Researcher: The target is a blue (type 1) copper domain-containing protein from unclassified Gemmatimonadota.

Target sequence: MPLHLKRFAPWFHGAGRTSVPPAAVAGVAADVRMAIYKFGTDSVTIAAGQAVRWINDDPVEHTVTFDGTEGGSPVLPHNGTFIHRFDKPGRYTYHCTPHPFMKGVVIVK

Starting minibinder sequence: DRELRWAMVDAFDRELRKAVRRGEITDAERRRYRERFRRRIMSAEDEELARIVREFAAEYGLAPEATEHLERVAERIVEERAAQQ

Computed backbone of the complex, before any changes:
Amino acid sequence: MPLHLKRFAPWFHGAGRTSVPPAAVAGVAADVRMAIYKFGTDSVTIAAGQAVRWINDDPVEHTVTFDGTEGGSPVLPHNGTFIHRFDKPGRYTYHCTPHPFMKGVVIVK
Amino acid sequence: DRELRWAMVDAFDRELRKAVRRGEITDAERRRYRERFRRRIMSAEDEELARIVREFAAEYGLAPEATEHLERVAERIVEERAAQQ
């Protein structure tokens, strides 16, 4: 019995009508998982116009909070996600607000 | 690793806050239990942290997922110390 393969997504419940999940962001070039109080890939490099997706694997809440003027995510619960597109080349450092020792960078070429 | 130890205390307190919301303990009890855990976590050797988590999990009836999360944080602390050698 494969017990570990049961995963449910919110849009799995499209009963009787096609449920439209949130549109996938075209050009998501990288996934960064937040686990055990760490950004799993703490440095990612993408091209301008591409996006990064963050996924919270921890049972506690995390954020993606940019150190510059880009803003950030809302509070992300367990399995919460956040997608952000980067249109200009540069280095974009960020942290988790409740856990500021959690740090990462997106390098946009 | 001091920041990770504080994260462990906060994660344990998150479980205690759930118990307060369920009416299983009072807020005064929550503060006492959190302080007891904090003292143990902050004063222990790295290698003892997982054992302390298991002791408190058994005593306070922590959910298995919360216990596993705290144990993994304790393991990360030990692993990061070893990597600094």

Modeller: All structures and binding effects discussed here are computed predictions, not laboratory measurements.

Researcher: The binder's His69, on helix 4, hydrogen-bonds to target Tyr37 and rests against Tyr37, Asp58 and Pro59. Tell me plainly whether His69→Val is predicted to help or harm binding.

Modeller: It harms predicted binding greatly, so the starting design remains the running best. No reliable bound structure emerges. Valine probably lacks the reach and flat face that a ring offers these target loops.

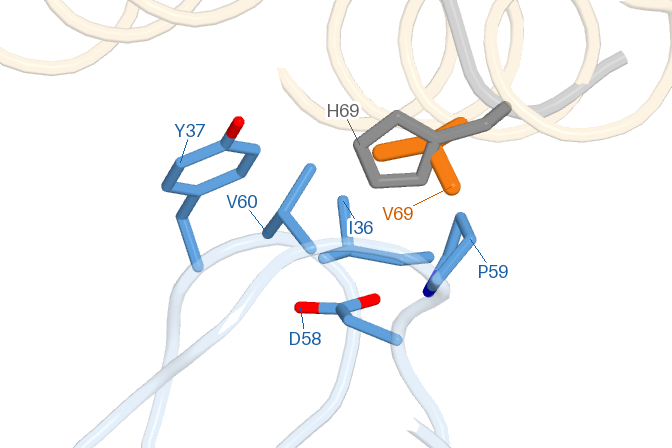
His69→Val is shown with the old side chain gray, the new one orange, and target Ile36, Tyr37, Asp58, Pro59 and Val60 blue. Throughout, dashed lines are the polar contacts of just the one model drawn; some don't hold up in repeat predictions, and the text doesn't count them.

Researcher: Ala7, on the binder's helix 1, touches target Tyr37. Might the Ala7→Asn mutant be expected to bind more poorly?

Modeller: Yes, much poorer binding is expected, and alanine stays. The mutant cannot be placed with confidence. I infer that there is little room beside the tyrosine for a larger, polar group.

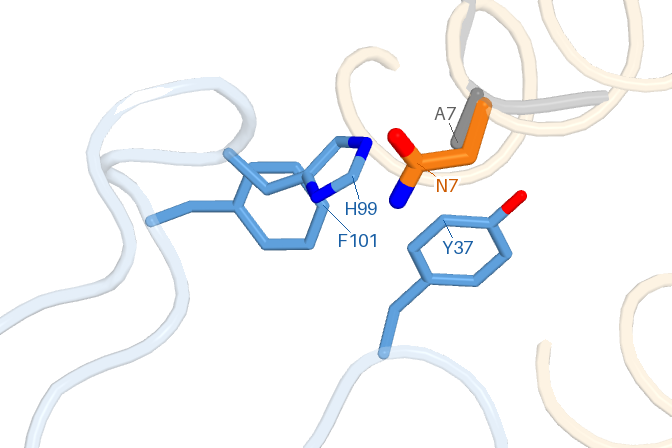
Ala7→Asn is overlaid on the earlier pose, beside target Tyr37, His99 and Phe101.

Researcher: Binder Glu3, also on helix 1, lies against target Phe101. Relative to the running best, is Glu3→Arg modelled as tighter or looser?

Modeller: Far looser in the prediction, so it is dropped. Its position on the target is uncertain. The reversed charge or extra length may matter, but the Phe101 contact alone doesn't explain the loss.

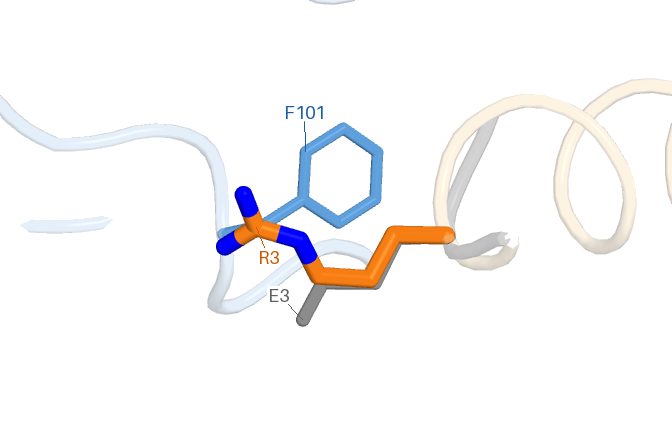
Glu3→Arg is overlaid on the earlier pose, beside target Phe101.

Researcher: Binder Leu4, on helix 1, contacts target Tyr37 and Phe101. Arg76, on helix 4, hydrogen-bonds to the target backbone at Ile36 and Tyr37 and leans on Ile36 and Lys38. Is Leu4→Ile with Arg76→Trp predicted to be stronger?

Modeller: No, it is predicted to be much weaker, and neither substitution is kept. There is no trustworthy pose. Tryptophan is unlikely to reproduce arginine's hydrogen bonds, and isoleucine branches closer to the backbone than leucine, so either could be responsible.

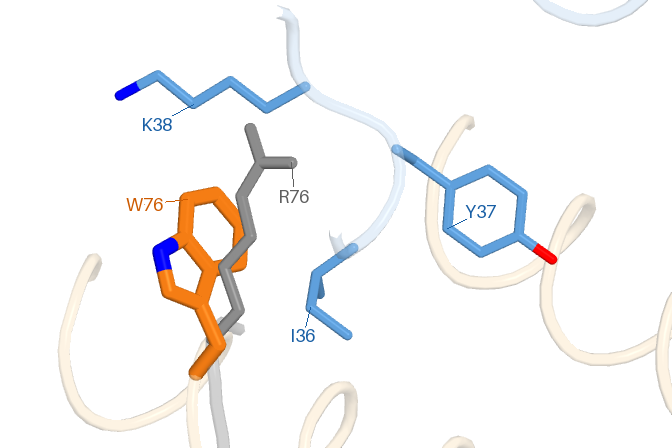
Arg76→Trp is overlaid on the earlier pose, beside target Ile36, Tyr37 and Lys38.

Researcher: Along the binder's helix 1, Leu4 meets target Tyr37 and Phe101, while Arg14 meets target Val60. Should Leu4→Phe with Arg14→His help or harm?

Modeller: The pair should harm binding, so the running best stands. The new contacts are unresolved. Phenylalanine may crowd the target's rings, or histidine may fall short of Val60; this mutant cannot separate the two.

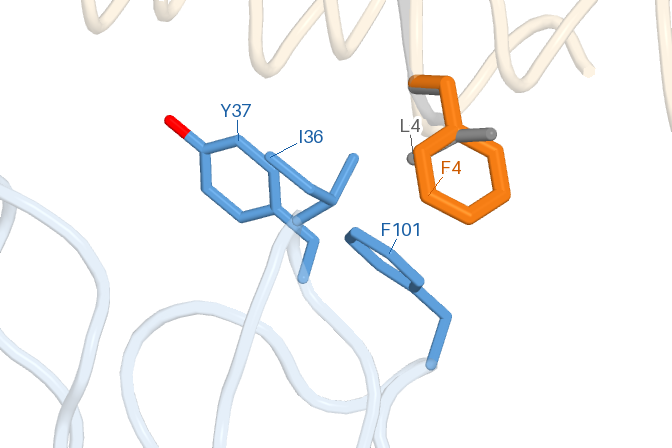
Leu4→Phe is overlaid on the earlier pose, beside target Ile36, Tyr37 and Phe101.

Researcher: Binder Arg14 touches target Val60, whereas Glu80, on helix 4, has no consistent target contact. Might Arg14→Met with Glu80→Asp be expected to bind more poorly?

Modeller: No, it is expected to bind better, and both substitutions enter the running best. The binder shifts, with Met14 against target Pro59 and Val60 and Asp80 still lacking a regular partner. A flexible, uncharged side chain plausibly suits that nonpolar patch, though neither substitution is tested alone.

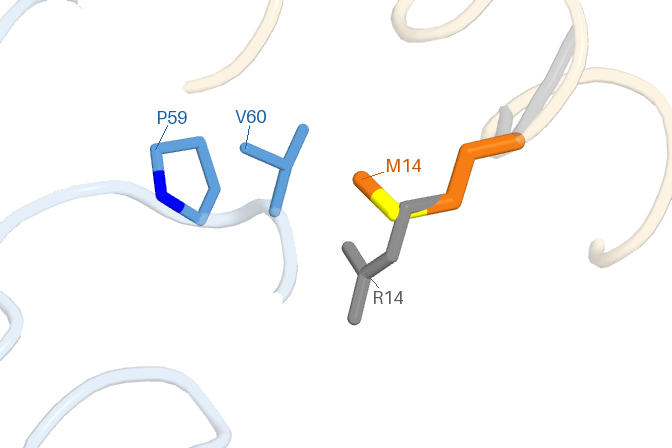
Arg14→Met is shown near target Pro59 and Val60, with the old binder overlaid on the new pose.

Researcher: Ala44 sits in a binder loop without lasting target contact. Relative to the running best, is Ala44→Gly tighter or looser?

Modeller: Neither; predicted affinity is about the same, and alanine is retained. The pose moves, but glycine makes no persistent contact either, which probably explains why it matters so little.

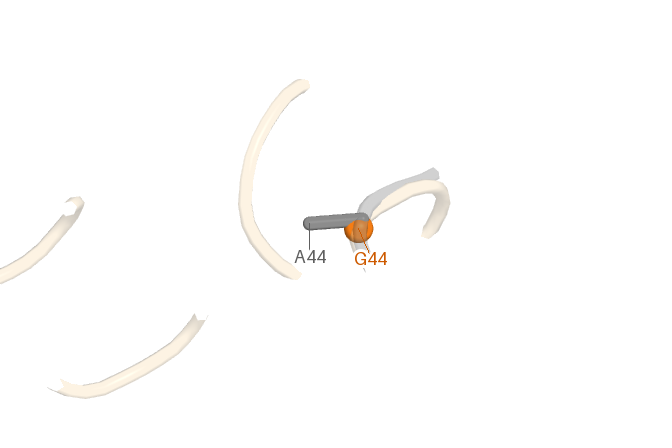
Ala44→Gly is shown with no target residue near enough to draw.

Researcher: Binder Leu4 still rests on target Tyr37 and Phe101. Is the Leu4→Val mutant a stronger binder?

Modeller: No, it is computed to be far weaker, and leucine stays. No convincing complex forms in the model. This substitution isolates position 4, suggesting that being hydrophobic is insufficient there. Valine is shorter and less comfortable in a helix, and may fail to reach both rings.

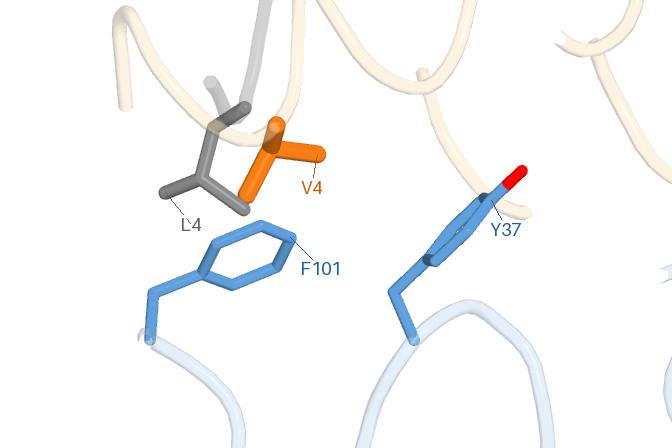
Leu4→Val is shown beside target Tyr37 and Phe101.

Researcher: In the running best, binder Ala7 touches target Tyr37 and also hydrogen-bonds to it through its own backbone. Tell me plainly whether Ala7→Glu helps or harms.

Modeller: It harms predicted binding severely and is discarded. Its placement is unreliable. As with asparagine, a larger polar side chain probably stops the helix from approaching Tyr37 closely, and burying a charge would add to the cost.

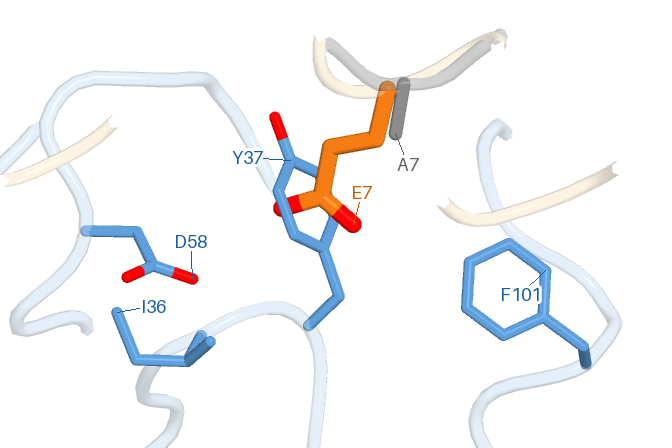
Ala7→Glu is overlaid on the earlier pose, beside target Ile36, Tyr37, Asp58 and Phe101.

Researcher: Binder Glu3 meets target Phe101, and binder His69 lies against target Tyr37, Asp58 and Pro59. Might Glu3→Gly with His69→Asp bind more poorly?

Modeller: Yes, far poorer binding is expected, so neither is carried forward. The model settles on no clear arrangement. Glycine removes a side chain and may loosen the helix, while aspartate replaces a ring with negative charge near target Asp58. Either or both could account for the loss.

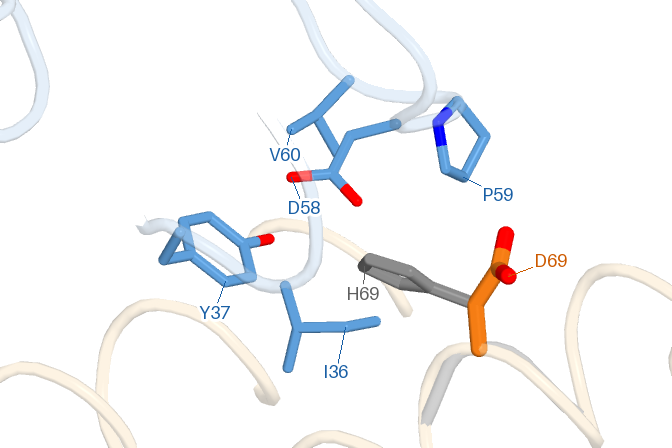
His69→Asp is overlaid on the earlier pose, beside target Ile36, Tyr37, Asp58, Pro59 and Val60.

Researcher: Binder Leu4 contacts target Tyr37 and Phe101, and binder Met14 covers target Pro59 and Val60. Is Leu4→Ile with Met14→Gln tighter or looser than the running best?

Modeller: Much looser, by prediction, and both are dropped. There is no dependable structure to inspect. Glutamine may suit the nonpolar patch poorly, but Leu4→Ile also appears in an earlier unfavorable pair, so I cannot single out position 14.

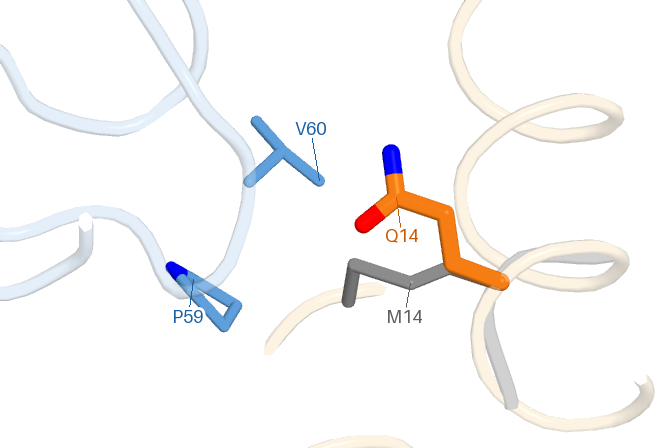
Met14→Gln is overlaid on the earlier pose, beside target Pro59 and Val60.

Researcher: Val73, on the binder's helix 4, touches target Tyr37, while binder Leu4 spans that tyrosine and target Phe101. Is Leu4→Met with Val73→Ala a stronger binder?

Modeller: No, it is modelled as weaker, leaving the running best unchanged. In a shifted pose, both new residues touch Tyr37, but Met4 misses Phe101. That lost contact or alanine's smaller surface could explain the decline.

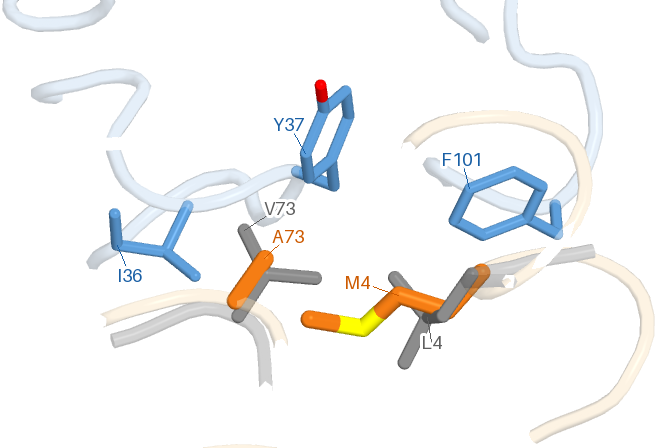
Leu4→Met and Val73→Ala are shown with target Ile36, Tyr37 and Phe101.

Researcher: Binder His69 sits against target Tyr37, Asp58 and Pro59. Does His69→Phe help or harm binding?

Modeller: It helps predicted binding greatly and joins the running best. The binder repositions, and Phe69 keeps those neighbors while adding target Ile36 and Val60. A slightly larger, nonpolar ring seems to fit this mostly hydrophobic surface better than histidine, with the reach that valine lacks.

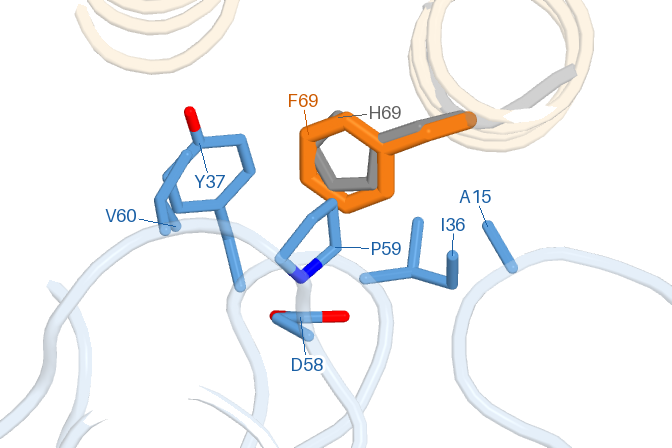
His69→Phe is shown near target Ala15, Ile36, Tyr37, Asp58, Pro59 and Val60, with the old binder overlaid on the new pose.

Researcher: Binder Phe69 now contacts target Ile36, Tyr37, Asp58, Pro59 and Val60. Might Phe69→Trp be expected to bind more poorly?

Modeller: Yes, poorer binding is expected, so phenylalanine stays. Tryptophan retains those contacts in an altered pose and hydrogen-bonds to Asp58, and both it and binder Ala66 reach target Trp11. These gains don't explain the result. Perhaps the bulkier ring forces a less comfortable fit overall.

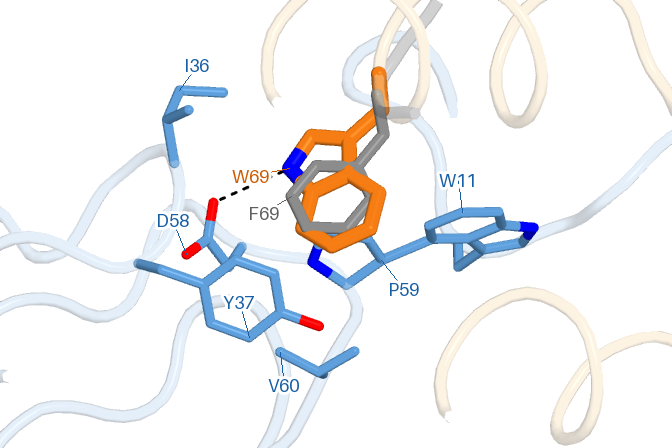
Phe69→Trp is shown near target Trp11, Ile36, Tyr37, Asp58, Pro59 and Val60, with the old binder overlaid on the new pose.

Researcher: Binder Glu3 touches target Phe101, and binder Ala7 holds its close contact and backbone hydrogen bond with target Tyr37. Is Glu3→Ile with Ala7→Asp tighter or looser than the running best?

Modeller: It is predicted to be far looser, and neither is adopted. How it would sit is unclear. Aspartate fits the pattern of larger polar residues faring badly at position 7, so isoleucine's own effect remains unknown.

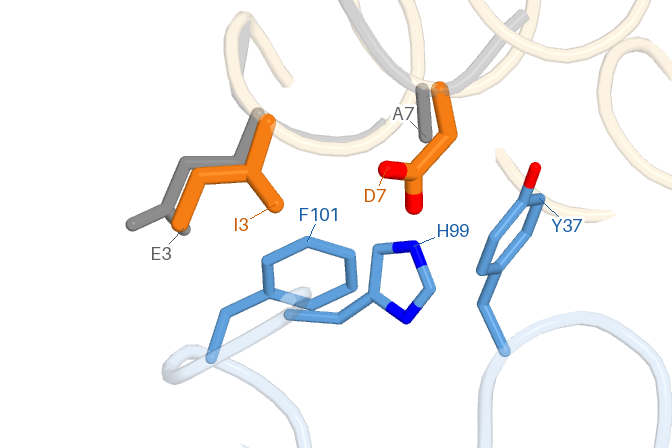
Ala7→Asp and Glu3→Ile are overlaid on the earlier pose, beside target Tyr37, His99 and Phe101.

Researcher: Binder Leu4 lies on target Tyr37 and Phe101, while Glu68, on helix 4, has no regular target partner. Is Leu4→Gln with Glu68→Tyr a stronger binder?

Modeller: No, it is computed to be much weaker and is set aside. Gln4 keeps Phe101 but loses Tyr37, and Tyr68 finds no stable contact. As the pose shifts, binder Ala7 reaches target Phe101 and binder Asp80 forms a salt bridge with target Lys38, but binder Arg76 loses its hydrogen bonds to the target backbone at Ile36 and Tyr37. Those losses probably outweigh the gains, although the pairing leaves each substitution's share uncertain.

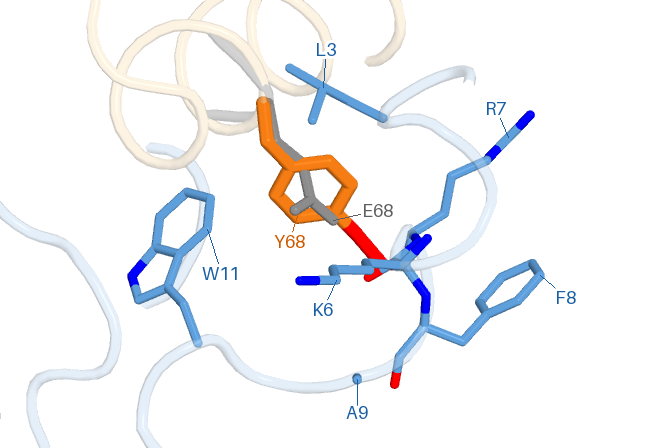
Glu68→Tyr is shown with target Leu3, Lys6, Arg7, Phe8, Ala9 and Trp11, with the old binder overlaid on the new pose.

Researcher: Which design is best overall?

Modeller: The one carrying Arg14→Met, His69→Phe and Glu80→Asp. It is predicted to bind far better than the start, and its interface is modelled with confidence.

Final sequence: DRELRWAMVDAFDMELRKAVRRGEITDAERRRYRERFRRRIMSAEDEELARIVREFAAEYGLAPEATEFLERVAERIVEDRAAQQ

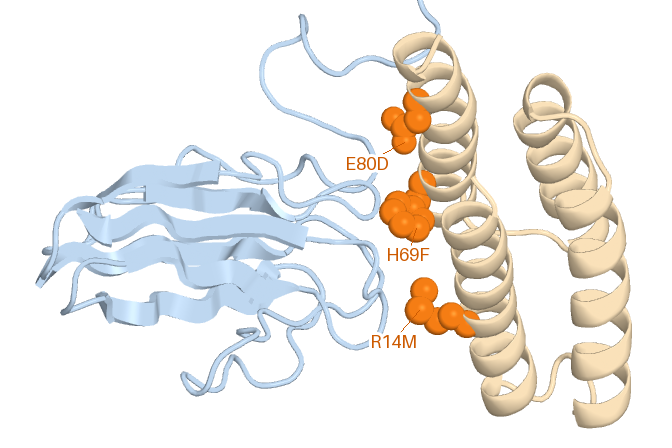
The final complex shows the target in pale blue and the binder in pale orange, with Arg14→Met, His69→Phe and Glu80→Asp as orange spheres.

Researcher: What does this target want from a binder?

Modeller: The predictions favor snug, largely nonpolar packing from helices 1 and 4 around target Tyr37 and the neighboring loops. The clearest preference is phenylalanine at binder position 69, spanning target Ile36, Tyr37 and Asp58 through Val60. Histidine, valine and tryptophan all do less well.

On helix 1, they favor leucine at 4 against target Tyr37 and Phe101, a small alanine at 7, and glutamate over arginine at 3. Methionine at 14, which touches target Val60 in the final design, is favored together with Asp80. On helix 4, the best model keeps Arg72 against target Ile36, Val73 against Ile36 and Tyr37, and Arg76 hydrogen-bonded to their backbone, though no mutant isolates these positions.

The predictions argue against larger polar residues at 7, replacing Leu4, or disturbing Arg76's hydrogen bonds. They also caution against judging by new contacts alone, since an added hydrogen bond or salt bridge can accompany weaker predicted binding.